# Fitting a minibinder to a beta-lactamase domain protein

How can one small protein suit a surface that mixes greasy side chains, charges and backbone hydrogen-bonding groups? Covering nonpolar atoms generally pays, while stripping water from polar ones costs energy unless they find new partners. Here a 64-residue minibinder faces that problem on a beta-lactamase domain protein from Pseudomonadota. All structures and effects on binding below are predicted by a model, not measured in a laboratory.

Target sequence: MTHVIDTGGQDHRWLGNGYWKAQGARIVASRPAVDDQKARGSLQMTALRQLIDDRLAGTEPVYADIVFEDRYDLETGGIRLEIFHPGPAHTPGDSFVLLPAKGVVFTGDIVYVERILGVSEQSSIKEWPSTFEAVERTGAGHVVPGHGHATTMARARADTYDYLVNLRDRIAEHIENGGDILGSVEVDQSAFVHLEQFDSLARRNAQTAFQQMEWD

Starting binder: MKLSILVVDNDDDDVRFVLLNVDGEYVVIQESGYPFLSDDFFDEVLAAADDADDDFIYEIRDDD

Computed backbone of the complex, before any changes:
Amino acid sequence: MTHVIDTGGQDHRWLGNGYWKAQGARIVASRPAVDDQKARGSLQMTALRQLIDDRLAGTEPVYADIVFEDRYDLETGGIRLEIFHPGPAHTPGDSFVLLPAKGVVFTGDIVYVERILGVSEQSSIKEWPSTFEAVERTGAGHVVPGHGHATTMARARADTYDYLVNLRDRIAEHIENGGDILGSVEVDQSAFVHLEQFDSLARRNAQTAFQQMEWD
Amino acid sequence: MKLSILVVDNDDDDVRFVLLNVDGEYVVIQESGYPFLSDDFFDEVLAAADDADDDFIYEIRDDD
């Protein structure tokens, strides 16, 4: 075990770092991911204790050994990985990993396919589309998303980028027309009803997007 | 050189690993797992990565 790459600050992205480090791994993360982990770690631990009870005992936060701002290149075992933080997406520090030799991009939660993405309080509805464009500019033939099966860039664009742009634009129009938070959950997302968990998350996504955009 | 790409998806805990095995050297991408996942599960993931002979993208579910 040589390395672990944290693609973001979500609890499942980083709270296992201690296990892998005990196996001899070095931990790599973007600075904004580390900052997010430090800011939210205590709350994440509290929430997880409620979910998994005493199985959390003995867990401690372990942060990255290698912290990068925009890009970090890793060579191990004769392969090269290119690690990028182009901007915020699902979380402030979201990163993707390019394996150029195979044309594979590992996107973390920058890309969701098959199921609806989540716009959380830590997400950036305004910047996520630009962060996706950085992934798309890699030209990778194979996309390994944070959620869903390995796929194509076209499917990634349809399920992630097109969803984000529609939501952002509908919320922007709603705000411009003087709409309030209660009305925001009714913006038209009907083109995306086929995404798994749409009924569970679509209205919450709209509400969170409104909250992020109303202070512009 | 052998390069294996293993994608492990744990539906119960919303945990996903991408494990690269490069001639017995491992890199974990996208997921570092929850600390509550058992050492037996992680050992099973590593064993599956060692058994892979080709550089594929595939998924293994941990509840099997």

Each mutant is made from, and compared with, the template, meaning the best design so far. Mutations are always in the binder.

## L20A

Binder L20, in strand 2, rests against target L81 and F106. What happens when it shrinks to alanine?

Result: The mutant ranks lower and has no reliable pose. Alanine probably falls short of this hydrophobic pair.

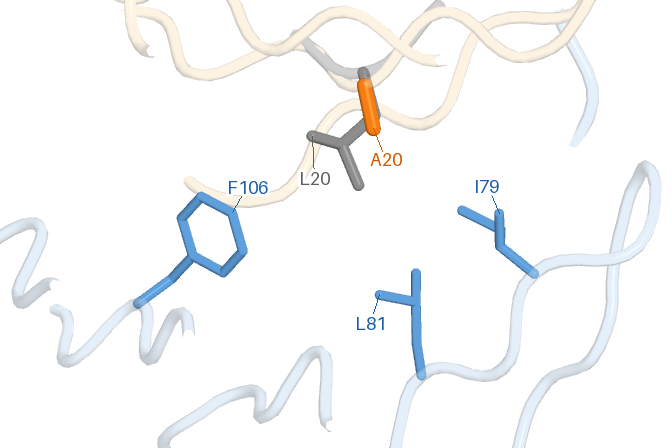
L20A near target I79, L81 and F106, with the old side chain gray, the new one orange and target residues blue. Each close-up shows one of several predicted models, with close polar atoms joined by dashes; the discussion ignores those that don't recur across predictions.

## E31W

Binder loop residue E31 touches target H12 and forms a salt bridge with R13. How does tryptophan compare?

Result: The ranking hardly moves, and the template stays. W31 lies against target R13 and W20, and its backbone hydrogen-bonds to R13, perhaps offsetting the lost salt bridge.

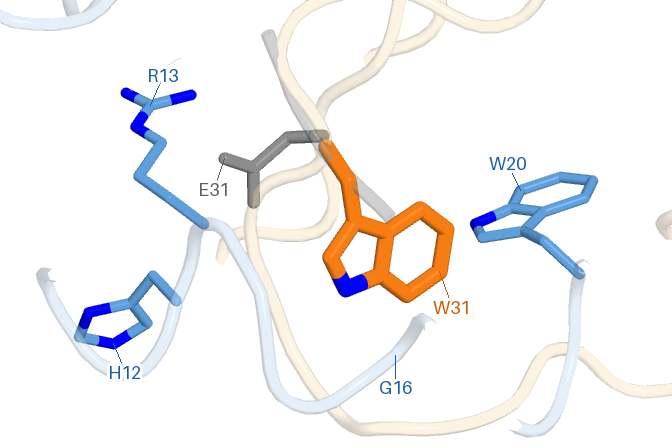
E31W beside target H12, R13, G16 and W20.

## I29H

In strand 3, binder I29 meets target V97 and F106. What does histidine do here?

Result: It is predicted to destabilize the complex greatly, leaving the binder's placement uncertain. A polar ring likely suits these nonpolar neighbors poorly.

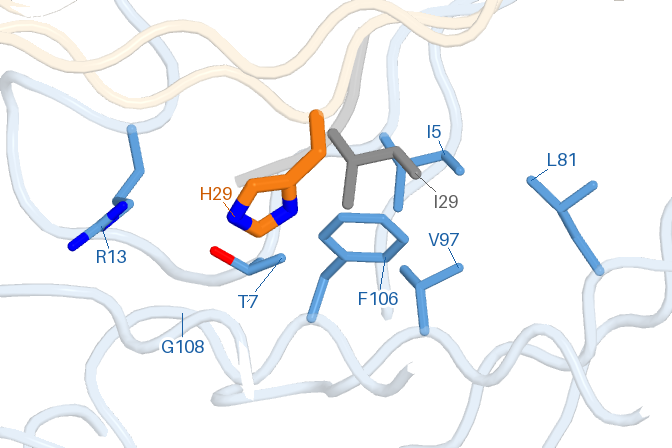
I29H among target I5, L81, V97 and F106.

## L3S

Binder L3, in strand 1, contacts target I79 and K102. How does serine fare?

Result: The mutation is computed to be unfavorable, and no dependable pose emerges. Small, polar serine presumably gives up leucine's hydrophobic packing.

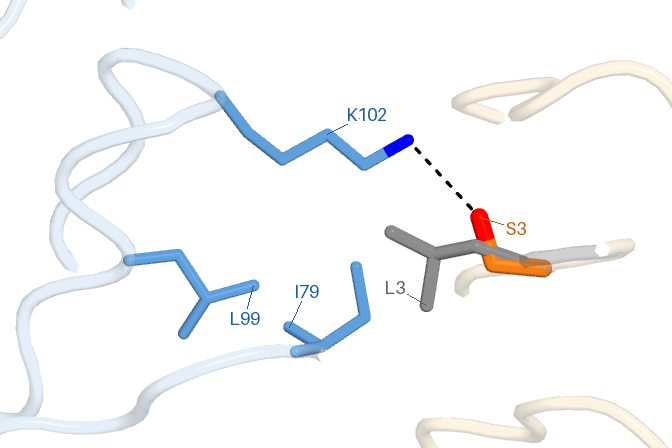
L3S near target I79, L99 and K102.

## R16S/I29W/E31T

Binder R16, in strand 2, hydrogen-bonds to the target backbone at P145 and G148. I29 touches target V97 and F106, and E31 pairs with target R13. What follows from replacing all three?

Result: The mutant ranks far lower and cannot be placed with confidence. Tryptophan may crowd the space around position 29, though its effect is not isolated.

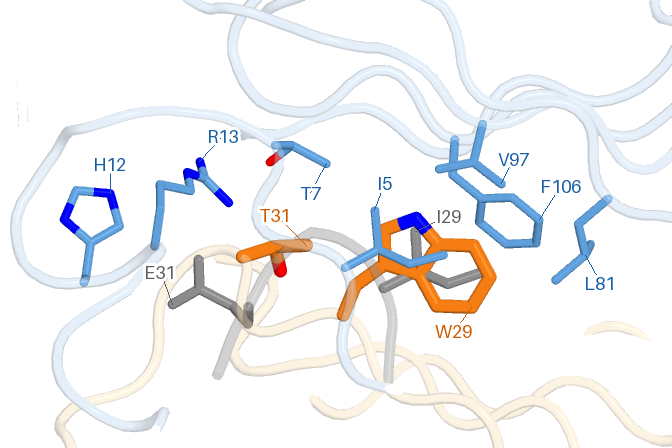
E31T and I29W with target H12, R13, V97 and F106.

## F17V/E25D/F42N

Binder F17 (strand 2) and F42 (helix) both touch target W20, and F42 also meets target Y19. E25 (strand 3) contacts target T2 and T76. What do smaller residues do?

Result: They are predicted to destabilize the complex. V17 has no stable contact, D25 keeps only target T2, and N42 only target Y19. Uncovering target W20 is a plausible cost.

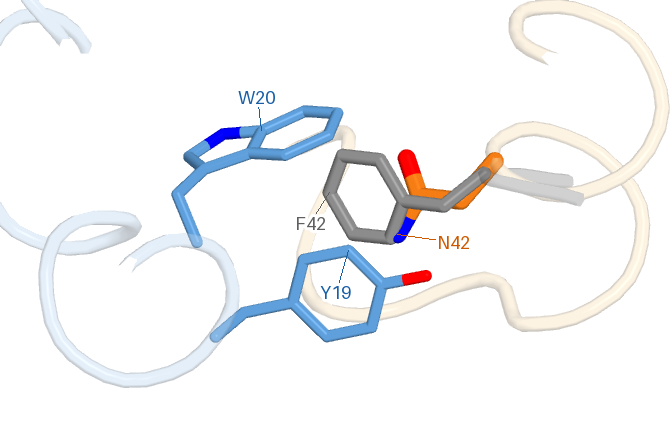
F42N beside target Y19 and W20.

## V22W/Q30L/S32F

Binder V22 (strand 2) touches target G77 and I79. Q30 (strand 3) hydrogen-bonds with target I5, R13 and P145, and loop residue S32 with target N17. How do greasier side chains fare?

Result: The set is computed to be strongly unfavorable, with no trustworthy pose. Lost hydrogen bonds or added bulk could be responsible.

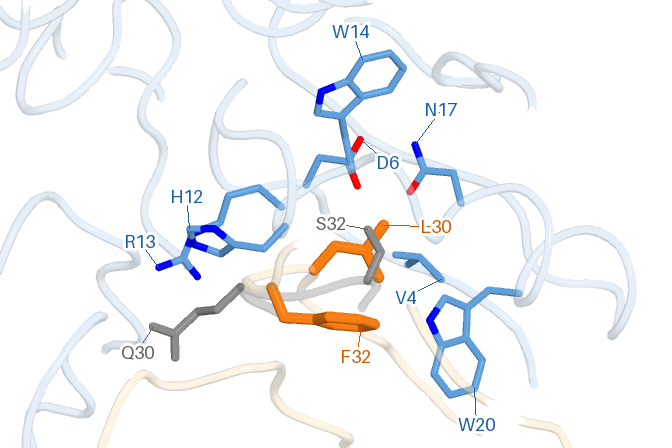
Q30L and S32F overlaid on the template's pose, near target D6, R13, N17 and W20.

## E31M

Binder E31 still sits by target H12 and R13. What if methionine takes its place?

Result: This mutant ranks higher and becomes the template. M31 lies against a different patch, target F106, T107, G108 and V144, while binder Q30 gains hydrogen bonds to target D6 and T7. The flexible nonpolar chain apparently extends the hydrophobic interface enough to outweigh the salt bridge.

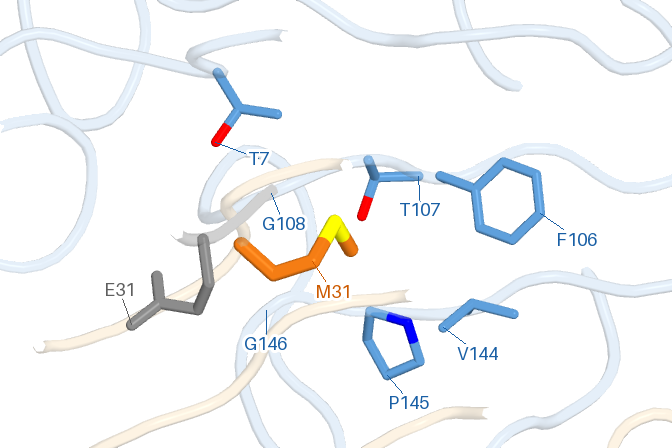
E31M among target F106, T107, G108 and V144.

## D13P/R16E/V18M/F36Y

In the binder's loops, D13 grazes target H147 and F36 touches target Y19. In strand 2, R16 bonds to target P145 and G148, and V18 meets target F106. How does this combination perform?

Result: Severe destabilization is predicted, and the pose is unresolved. Proline might distort its loop, or methionine crowd target F106, but the causes cannot be separated.

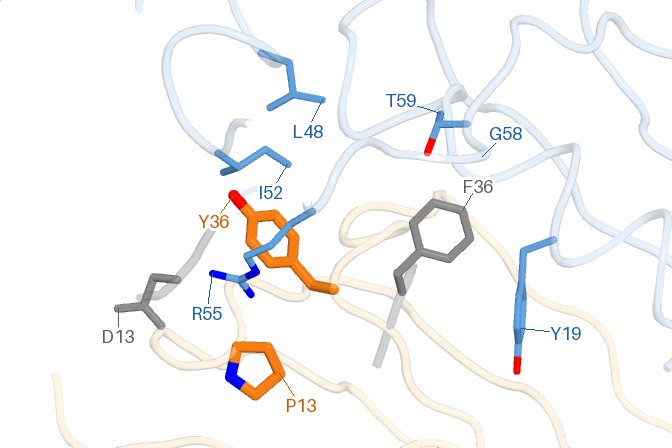
F36Y and D13P with target Y19, L48, I52 and R55.

## R16A/E25D/F36I/F42M

Binder R16 hydrogen-bonds to target P145 and G148, and E25 to target T76. F36 and F42 touch target Y19 and W20, respectively. What is the net effect of changing them?

Result: It is computed to be neutral, so the template is kept. A16 and I36 lack lasting contacts, D25 touches target T2, and M42 spans target Y19 and W20. A new backbone bond from binder V15 to target G146 may help compensate.

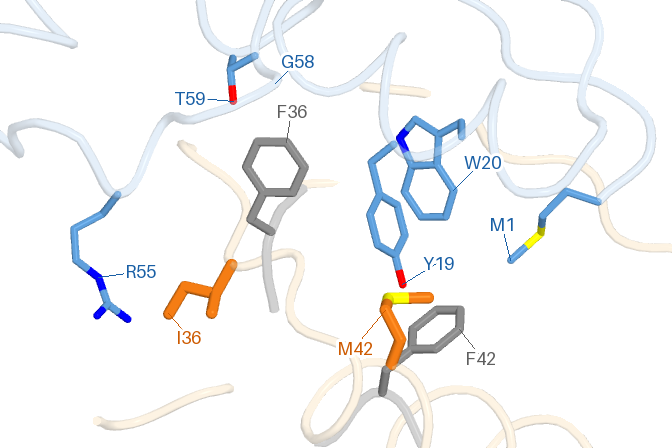
F42M and F36I with target Y19, W20 and R55.

## L37M

Binder loop residue L37 has no consistent target partner. Does methionine change the ranking?

Result: The mutant ranks about level and is not adopted. M37 only brushes target W20 and R55, probably too lightly to matter.

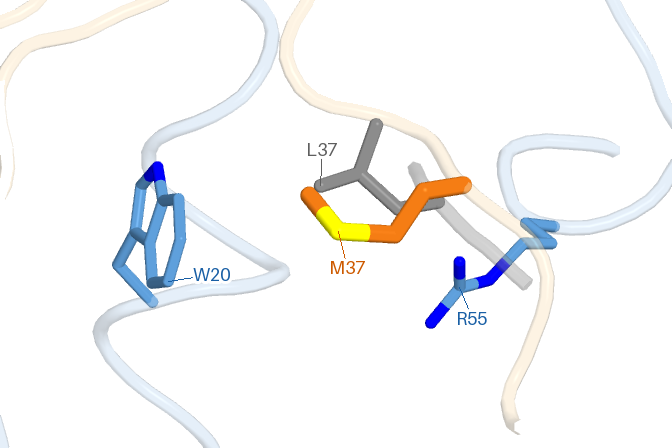
L37M near target W20 and R55.

## V18L/I29H/F36Y/F42Y

Binder V18 and I29 share target F106, while F36 and F42 meet target Y19 and W20. What do these replacements do together?

Result: They are computed to be highly unfavorable, giving no credible pose. I29H, damaging alone in the starting design, is the likeliest cause.

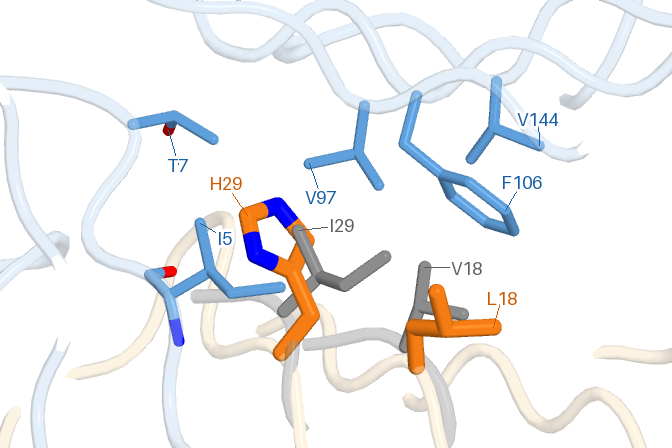
I29H and V18L near target V97, F106 and V144.

## V22Y

Binder V22 lies against target G77 and I79. How does an aromatic ring compare?

Result: Predicted stability is essentially unchanged, and the template keeps valine. Y22 touches target G78 and I79, suggesting room for a ring but little benefit from one.

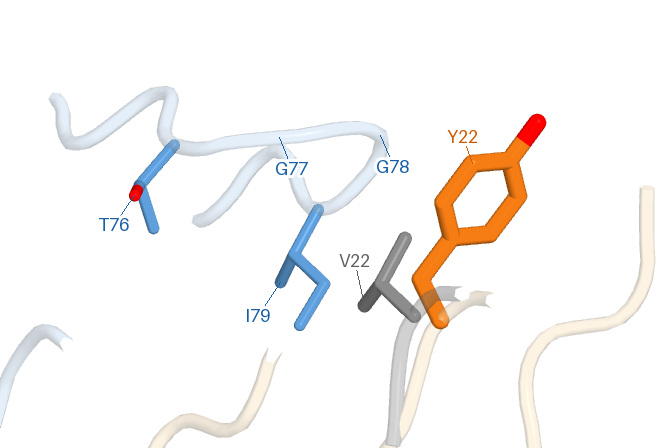
V22Y beside target T76, G77, G78 and I79.

## V22L/L37M/S38T/L46K

Binder V22 touches target G77 and I79, whereas loop residues L37 and S38 and helix residue L46 lack regular partners. What happens when all four change?

Result: The set is predicted to stabilize the complex and enters the template. L22 reaches target I79 and L81, M37 covers target Y19 and W20, T38 skims target Y19, and K46 makes no persistent contact. Binder D13 gains a backbone bond to target G148 as R16 loses its bonds. Better hydrophobic coverage may explain the gain, although L37M alone was neutral.

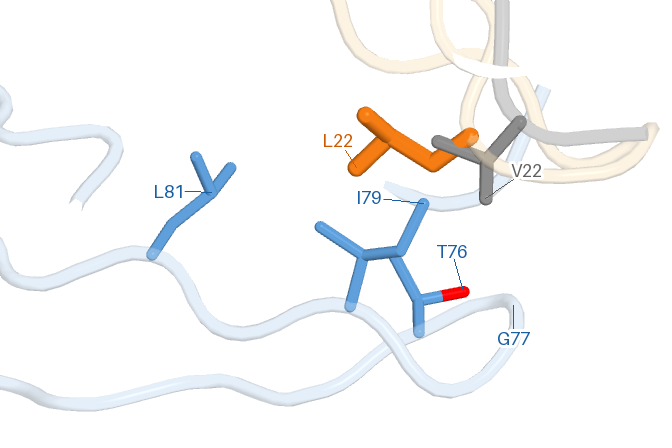
V22L beside target T76, G77, I79 and L81.

## V18A

Binder V18 leans on target F106. What is the effect of trimming it to alanine?

Result: The mutant ranks lower. A18 still touches target F106 but probably buries less of its ring. Nearby, binder D13 loses its bond to target G148, while R16 bonds to the target backbone again.

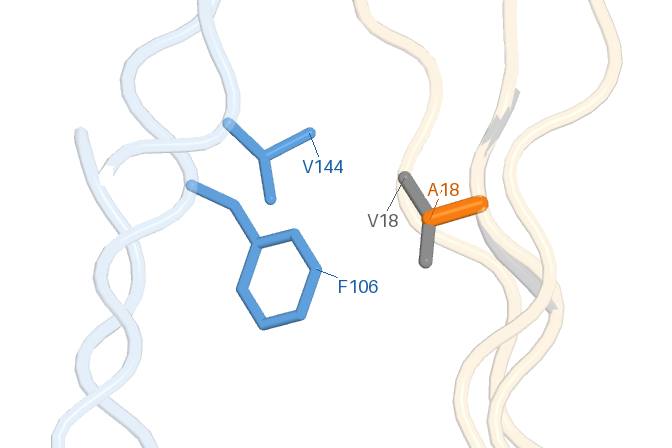
V18A near target F106 and V144.

## R16D/V28A/F42L

Binder R16 now has no firm contact. V28, in strand 3, pairs with the backbone of target H3 and I5 and touches target M1, V4 and W20. F42 meets target M1, Y19, W20 and Q23. How do smaller residues fare?

Result: The combination is computed to be favorable and is carried forward. A28 and L42 keep these partners except target M1, and D16 remains unengaged. Binder T38 and D39 gain hydrogen bonds to target Y19 and Q23, respectively. Less bulk may let the helix settle, but no single mutation can be credited.

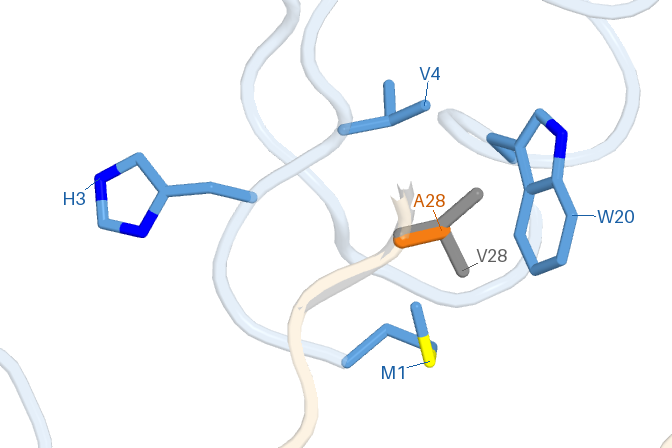
V28A among target M1, H3, V4 and W20.

## V15W/D23H/Q30Y/K46V

Binder loop residues V15 and D23 touch target G146 and G77, respectively, and K46 now meets target M1. Q30's side chain hydrogen-bonds to target D6, N17 and the R13 backbone. What does this set do?

Result: The mutant ranks far lower. Y30 keeps its backbone pairing but trades those side-chain bonds for one to target W20. W15 loses target G146, H23 contacts target G77 and I79, and V46 touches target W20. Disrupted hydrogen bonding probably contributes, as may the packing lost by binder L3.

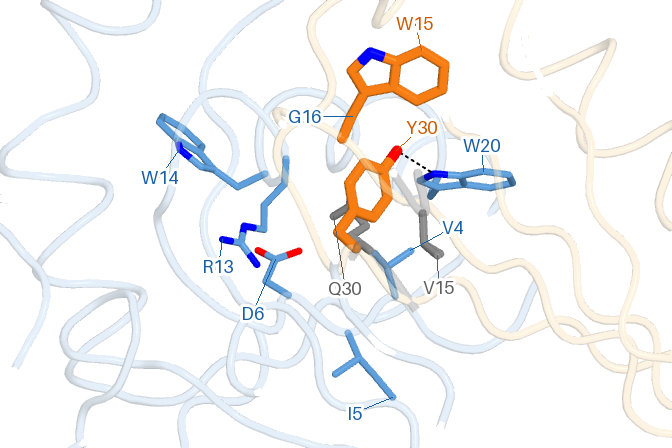
Q30Y and V15W with target D6, R13, G16 and W20.

## D13N/A28V/M31L/D54E

Binder D13 bonds to target G148 and H149, close to the like charge of target E114. A28 touches target V4 and W20, M31 meets target F106, G108 and V144, and the loop backbone at D54 bonds to target K102. How do these conservative swaps compare?

Result: They are predicted to destabilize the complex. V28 regains target M1 and E54 keeps its bond. However, L31 leaves the hydrophobic patch, making only a backbone bond to target R13, and N13 merely grazes target R55. Losing that packing and the loop's hydrogen bonds is the likely cost.

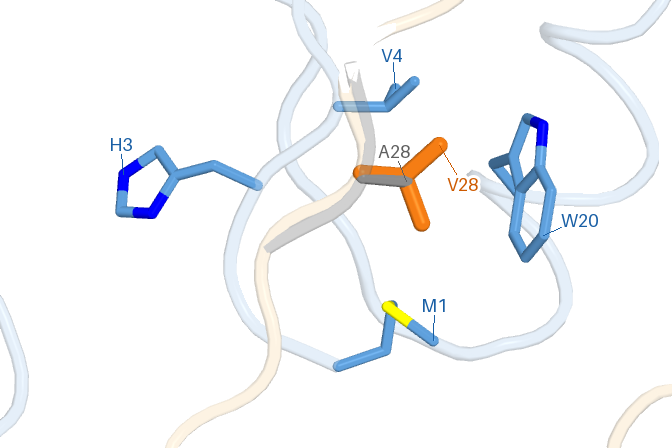
A28V among target M1, H3, V4 and W20.

## What this target wants from a binder

The best design carries R16D/V22L/V28A/E31M/L37M/S38T/F42L/L46K. It ranks far higher than the start, and its interface is confidently predicted.

Final binder: MKLSILVVDNDDDDVDFVLLNLDGEYVAIQMSGYPFMTDDFLDEVKAAADDADDDFIYEIRDDD

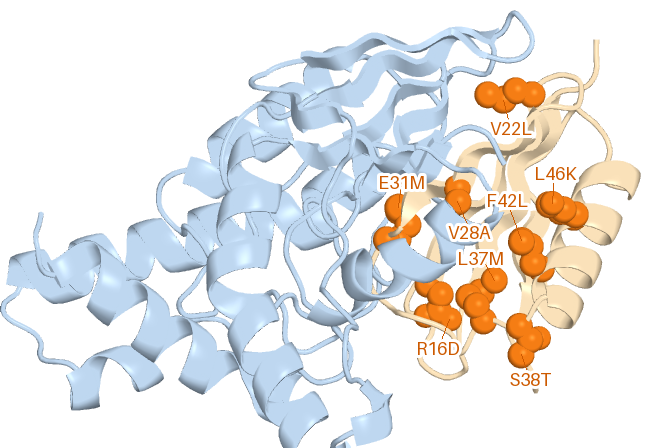
The final complex, with the target pale blue, the binder pale orange and side chains that differ from the start as orange spheres.

The predictions favor a binder strand, positions 26 to 30, whose backbone pairs with the target between T2 and T7. Around it they favor aliphatic side chains: binder L3, V18, L20, L22 and I29 cover the surface formed by target I79, L81, V97 and F106, and flexible M31 extends that cover to target V144.

At binder position 30 they favor glutamine, which can hydrogen-bond to target D6 and N17, along with a loop at 13 to 15 that follows target G146 to H149. Target Y19 and W20 appear to want nonpolar cover, supplied by binder F17, A28, M37 and L42. Position 42 need not be aromatic, and arginine at 16 is dispensable.

The predictions argue against shrinking binder positions 3, 18 or 20 and against histidine at 29. Tryptophan at 29, leucine or tyrosine at 30, and leucine at 31 also look risky, though each was tried only alongside other mutations.